The target is the ATP synthase epsilon chain from unclassified Elusimicrobiota, possibly a single domain of it: MKEKILLSIVTPEKGYLTEGKVDFVTLPALEGEMGILPGHISFVVHLKDGFLRYSSDGEEEMFAILGGFAQVDKNKVIVLAEGAELTKEIDEELARQEYQKAKDDLSKKGAAVDLDAANASLRRSSLRIKALELKGKIRRRKK

The starting design is an 84-residue minibinder: MKDEVDELKKAFQKLMKRLKGKSSVDKKDKPIVRIFKIVIEFIESLLETLEGEITDPEEFRKAFREAFKFLDRWFERFEEELKE

The site lies mostly on the target's strands, where Val10, Val44, Phe69, Ile78 and Leu80 offer a nonpolar surface, alongside charged residues such as Glu13, Lys76 and Glu82. The binder meets it with helices 2 and 3. All structures and binding outcomes here are computed predictions, and none comes from an experiment. Each trial makes substitutions in the best binder so far, called the parent sequence.

What happens when helix 2 takes E41L and F42K? The variant is a far poorer predicted binder. In the parent sequence, Glu41 forms a salt bridge with target Lys76, and Phe42 rests against target Phe69, Ala70, Gln71, Ile78 and Leu80. The variant cannot be placed reliably. Burying a lysine on this largely nonpolar patch is probably costly, though losing the salt bridge may also matter.

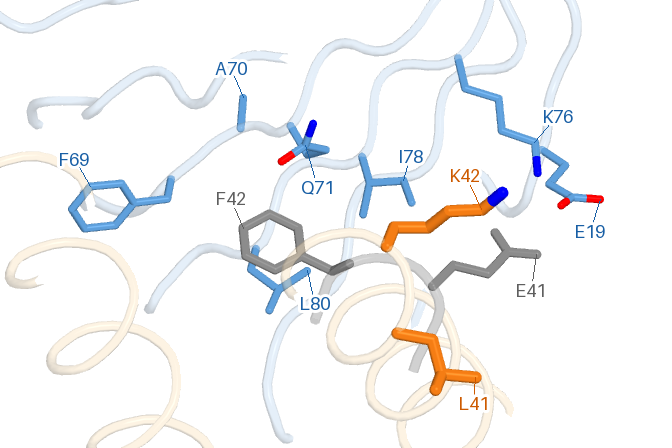
F42K and E41L, overlaid on the parent pose, with old side chains gray, new ones orange and target residues, including Phe69, Lys76 and Leu80, blue. Dashes in these pictures mark polar contacts in a single prediction; a bond that most other predictions lack is treated as absent in the text.

How do E66A and F70Y fare in helix 3? They give a poorer predicted binder. Binder Glu66 only grazes target His46 and Phe69, whereas Phe70 lies across target Gly68, Phe69 and Leu80 through Glu82. Tyrosine adds a hydroxyl to that ring, but without a dependable model of the complex, the cause of the decline is unclear.

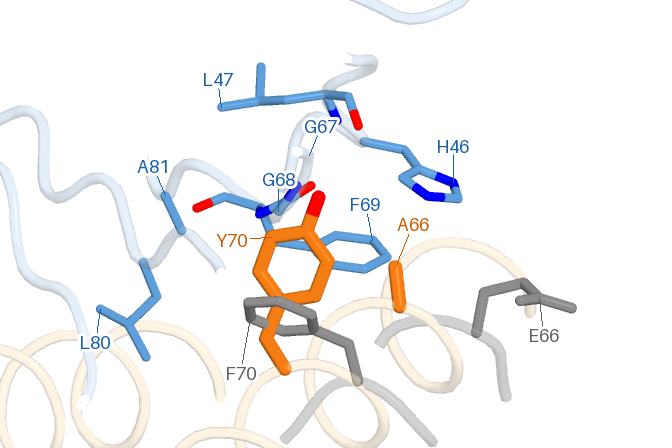
F70Y and E66A, overlaid on the parent pose, near target His46, Phe69 and Leu80.

What comes of L46I in helix 2 with F78Y in helix 3? A far poorer predicted binder results. Binder Leu46 originally touches target Val44, and binder Phe78 meets target Pro12. Moving a branch and adding a hydroxyl seem mild changes, yet the variant finds no convincing placement. One or both spots may be sensitive to shape.

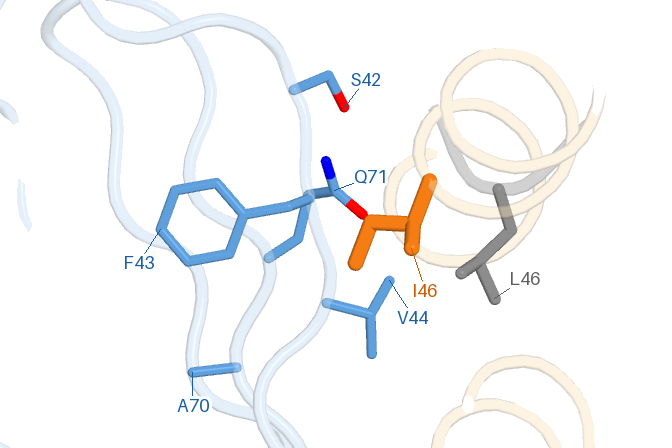
L46I, overlaid on the parent pose, near target Ser42, Phe43 and Val44.

What if F70Y is paired with R73N, also in helix 3? This is a poorer predicted binder. Neutral asparagine cannot keep the salt bridge from binder Arg73 to target Glu82. That loss may contribute, but the variant's position is uncertain, and the effect cannot be separated from the tyrosine's.

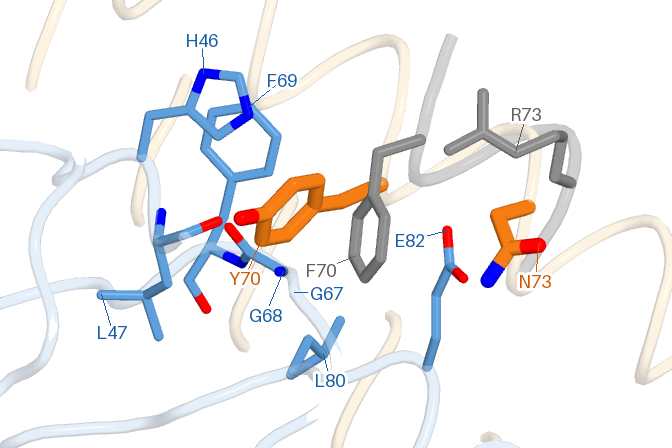
F70Y and R73N, overlaid on the parent pose, near target Phe69, Leu80 and Glu82.

How does helix 2 respond to P31R and S45G? The design becomes a better predicted binder. Neither proline nor arginine at binder position 31 holds a steady target contact, and Gly45 merely brushes target Gln71, where serine sat against it. The contacts do not explain the gain. Both substitutions enter the parent sequence.

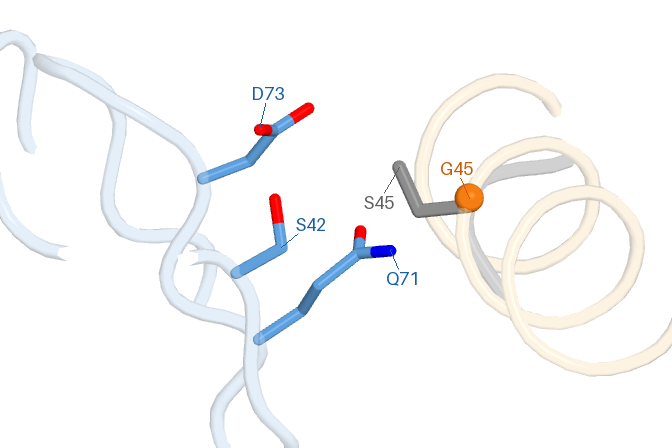
S45G beside target Ser42, Gln71 and Asp73.

What follows from I38Y in helix 2 and W74M in helix 3? The pair makes a far poorer predicted binder. Binder Ile38 nestles among target Ser8, Val10, Thr18 and Ile78, while Trp74 covers target Val10 through Pro12 and hydrogen bonds to the backbone of target Ala81. No reliable pose emerges afterward. Tyrosine may be too bulky, and methionine's side chain cannot donate that hydrogen bond.

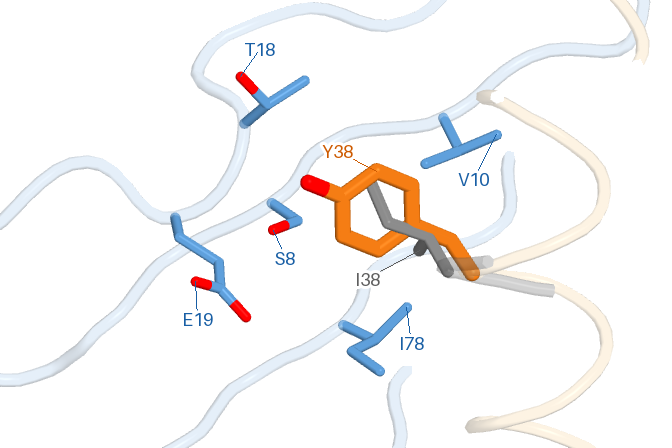
I38Y among target Ser8, Val10, Thr18 and Ile78.

Where do E41D and L46P, both in helix 2, leave the design? It is a poorer predicted binder. Asp41 retains the salt bridge to target Lys76. Pro46 trades target Val44 for target Ser42 and Asp73, with a backbone hydrogen bond to target Gln71. Meanwhile binder Phe42 loses target Phe69 and Ala70, suggesting that proline distorts the helix.

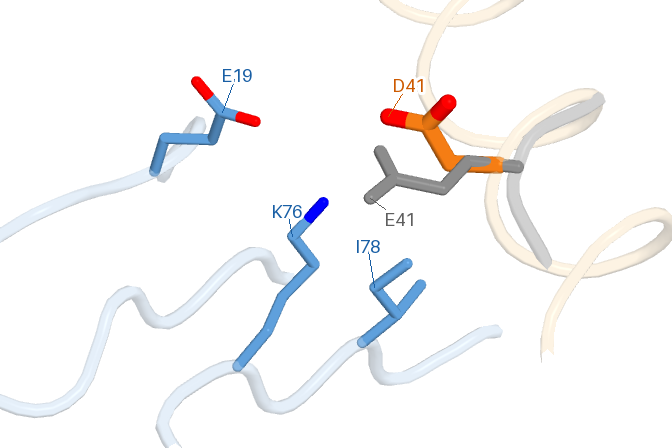
E41D near target Glu19, Lys76 and Ile78.

What do two methionines do, V39M in helix 2 and A67M in helix 3? They yield a comparable predicted binder. Met39 settles against target Leu80, which valine hardly reached, and Met67 adds target Val44 to alanine's contact with target Phe69. Extra nonpolar contact brings no clear benefit here, and the parent sequence stays.

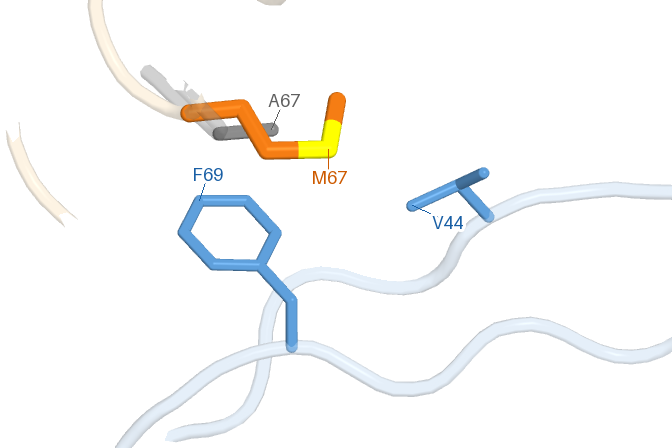
A67M beside target Val44 and Phe69.

And two histidines, I38H in helix 2 and F70H in helix 3? This variant is a far poorer predicted binder. His38 keeps target Val10 and Thr18 but loses Ser8 and Ile78, and His70 reaches only target His46 and Phe69. Binder Arg34 also loses its hydrogen bond to target Thr18, although binder Thr49 gains target Phe43. Polar rings appear to cover these patches less well.

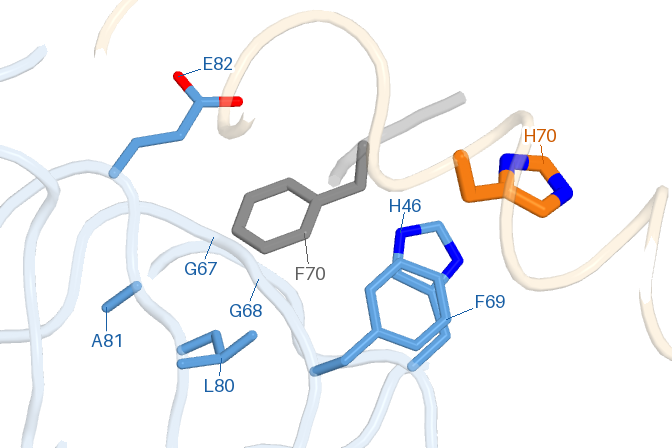
F70H with target His46, Phe69 and Leu80.

What is the effect of A63N with F70Y in helix 3? The result is about as good a predicted binder as the parent sequence, which is retained. Asn63 skims target Val44 and Phe69, where alanine skimmed only the latter. Tyr70 lies on target Gly68, Phe69 and Leu80 and hydrogen bonds to the target backbone from Leu80 to Glu82. Tyrosine can therefore fit, its new bonds perhaps just repaying the cost of burying a hydroxyl.

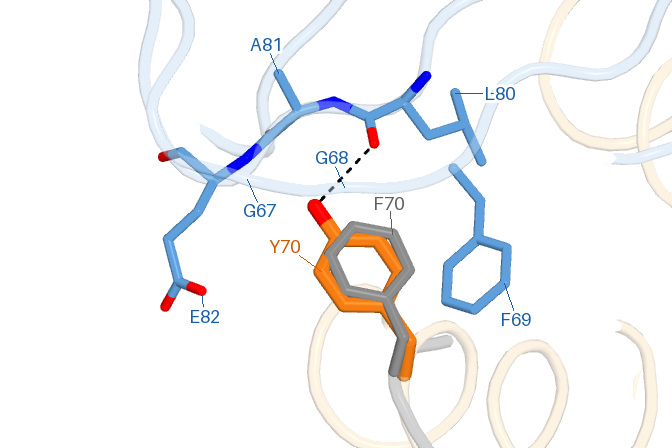
F70Y with target Gly68, Phe69 and Leu80 through Glu82.

How do L46F in helix 2 and E81R in helix 3 compare with the parent sequence? They make a similar predicted binder and are not kept. Phe46 touches target Val44 as leucine did, and binder Val39 gains target Leu80. Arg81 removes a negative charge near target Glu13 and hydrogen bonds to its backbone. That looks favorable, so the contacts leave the flat result unexplained.

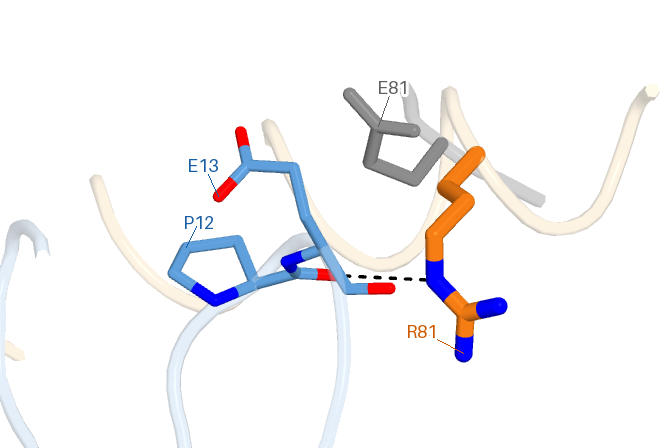
E81R beside target Pro12 and Glu13.

What happens with A63L and E66A in helix 3? A better predicted binder emerges. Where alanine scarcely reached target Phe69, Leu63 presses against both it and target Val44. Ala66, like glutamate, only grazes target His46 and Phe69, and binder Val39 gains target Leu80. Nonpolar burial by leucine is a plausible reason, though neither substitution is tested alone. Both are carried forward.

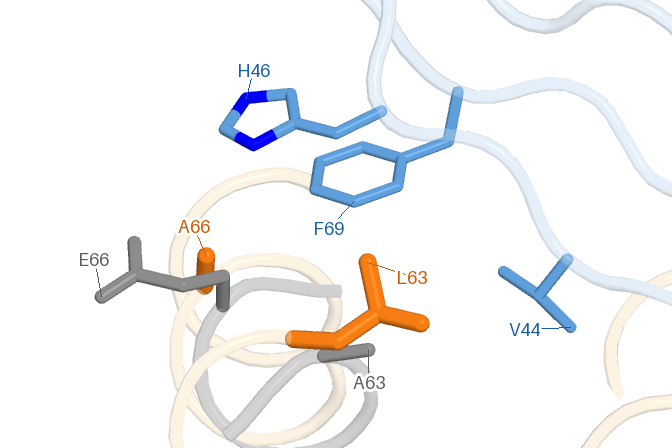
A63L and E66A near target Val44, His46 and Phe69.

What do F42K in helix 2 and F70V in helix 3 produce? They produce a far poorer predicted binder, with no trustworthy pose. Both original rings contact target Phe69 and Leu80, among other residues. A charged lysine and a small valine probably cannot replace that broad nonpolar cover.

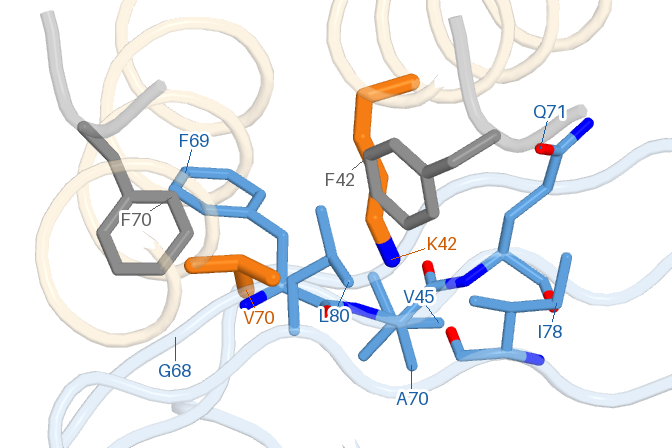
F70V and F42K, overlaid on the parent pose, near target Phe69, Ile78 and Leu80.

How do R34Y and E41Y play out in helix 2? The design is a poorer predicted binder. Tyr34 stays against target Thr18 and adds a hydrogen bond to target Ser8. Tyr41 still touches target Lys76 and Ile78 but exchanges the salt bridge for a hydrogen bond to target Asp73. Between them, binder Ile38 loses target Ser8 and Thr18, possibly crowded by the rings.

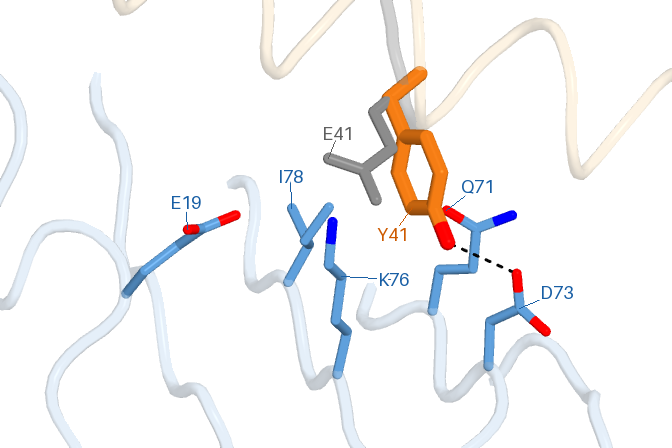
E41Y near target Asp73, Lys76 and Ile78.

What about E41W in helix 2 with F78E in helix 3? This is a far poorer predicted binder, and its placement is unresolved. Tryptophan cannot form the salt bridge to target Lys76. Glutamate replaces the ring on target Pro12 and may be repelled by neighboring target Glu13. Either change could be responsible.

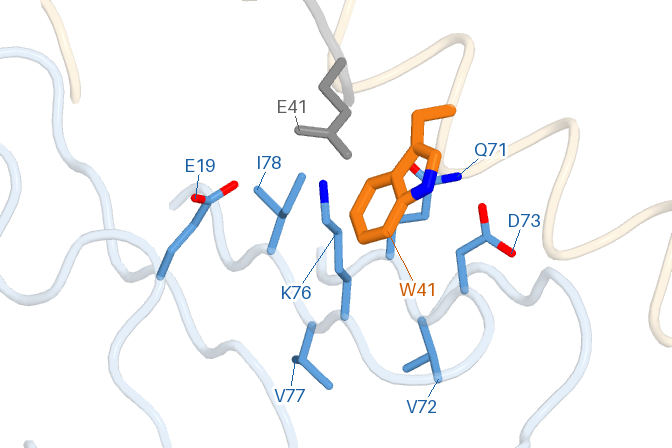
E41W, overlaid on the parent pose, near target Glu19, Lys76 and Ile78.

What results from T49L in helix 2 and E81R in helix 3? The variant is a better predicted binder and becomes the parent sequence. Threonine hardly met target Val44, but Leu49 spreads over target Ser42, Phe43 and Val44, and binder Phe64 now reaches that valine too. Arg81 touches target Glu13 without glutamate's repulsion. Since E81R brought no net gain alongside L46F, leucine may matter more, although the backgrounds differ.

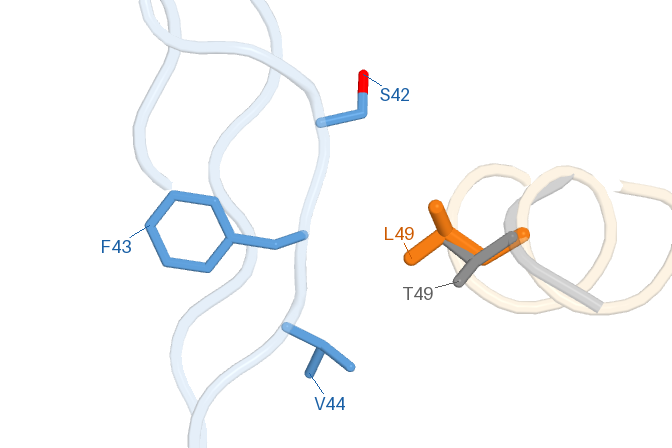
T49L beside target Ser42, Phe43 and Val44.

How does the design take R34E in helix 2 and F78H in helix 3? It becomes a far poorer predicted binder. Arg34 hydrogen bonds to both the side chain and backbone of target Thr18, and Glu34 loses the backbone bond. His78 stays on target Pro12 and adds a bond to its backbone. Binder Leu63, Ala66 and Arg81 even gain interactions with target His46, Phe69 and Glu13, respectively. The contacts hardly explain so large a drop, though an acid near target Glu19 or a more polar ring on target Pro12 may be costly.

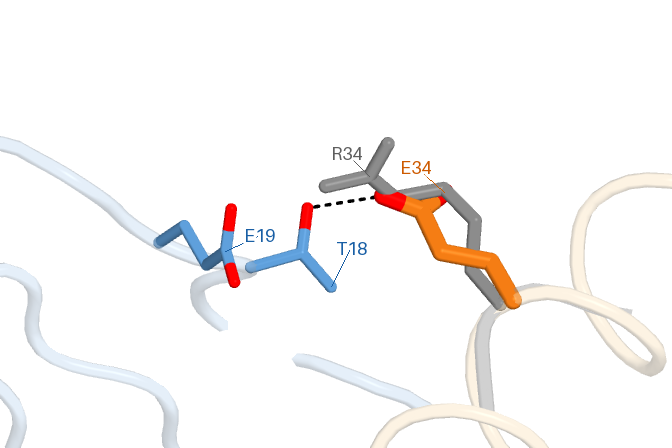
R34E near target Thr18 and Glu19.

The best design carries P31R, S45G, T49L, A63L, E66A and E81R, and is a far better predicted binder than the start, with a confidently modelled interface: MKDEVDELKKAFQKLMKRLKGKSSVDKKDKRIVRIFKIVIEFIEGLLELLEGEITDPEEFRKLFRAAFKFLDRWFERFEERLKE

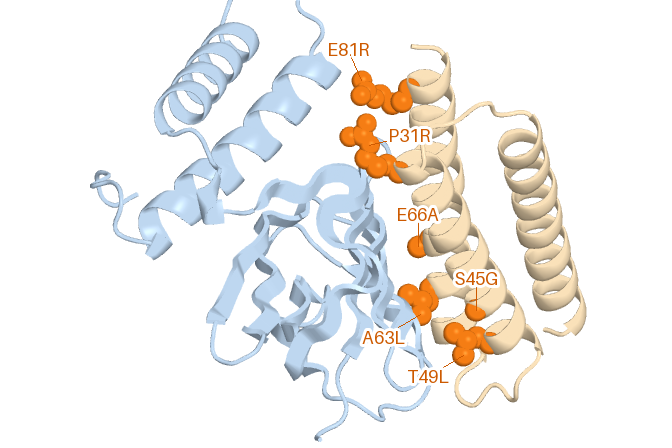
The final complex, with the target pale blue, the binder pale orange and the substituted side chains as orange spheres.

For this target, the predictions favor a nonpolar core built on binder Ile38, Phe42, Phe70, Trp74 and Phe78, covering target Val10, Pro12, Phe69, Ile78 and Leu80. That means a branched aliphatic side chain at 38 and aromatic rings at the others, with tyrosine tolerated at 70 in one setting. They also favor leucines at binder positions 49 and 63, joining Leu46 around target Val44.

Around that core, the favored binder has Arg34 bonding to target Thr18, Glu41 pairing with target Lys76, and Arg77 and Arg81 beside target Glu13. Because substitutions come in pairs, individual preferences remain inferences. With that caution, the predictions argue against charges or histidines in the binder's core, large rings at 34, 38 or 41, and proline at 46, and they warn that even conservative changes at 46 and 78 can be costly together.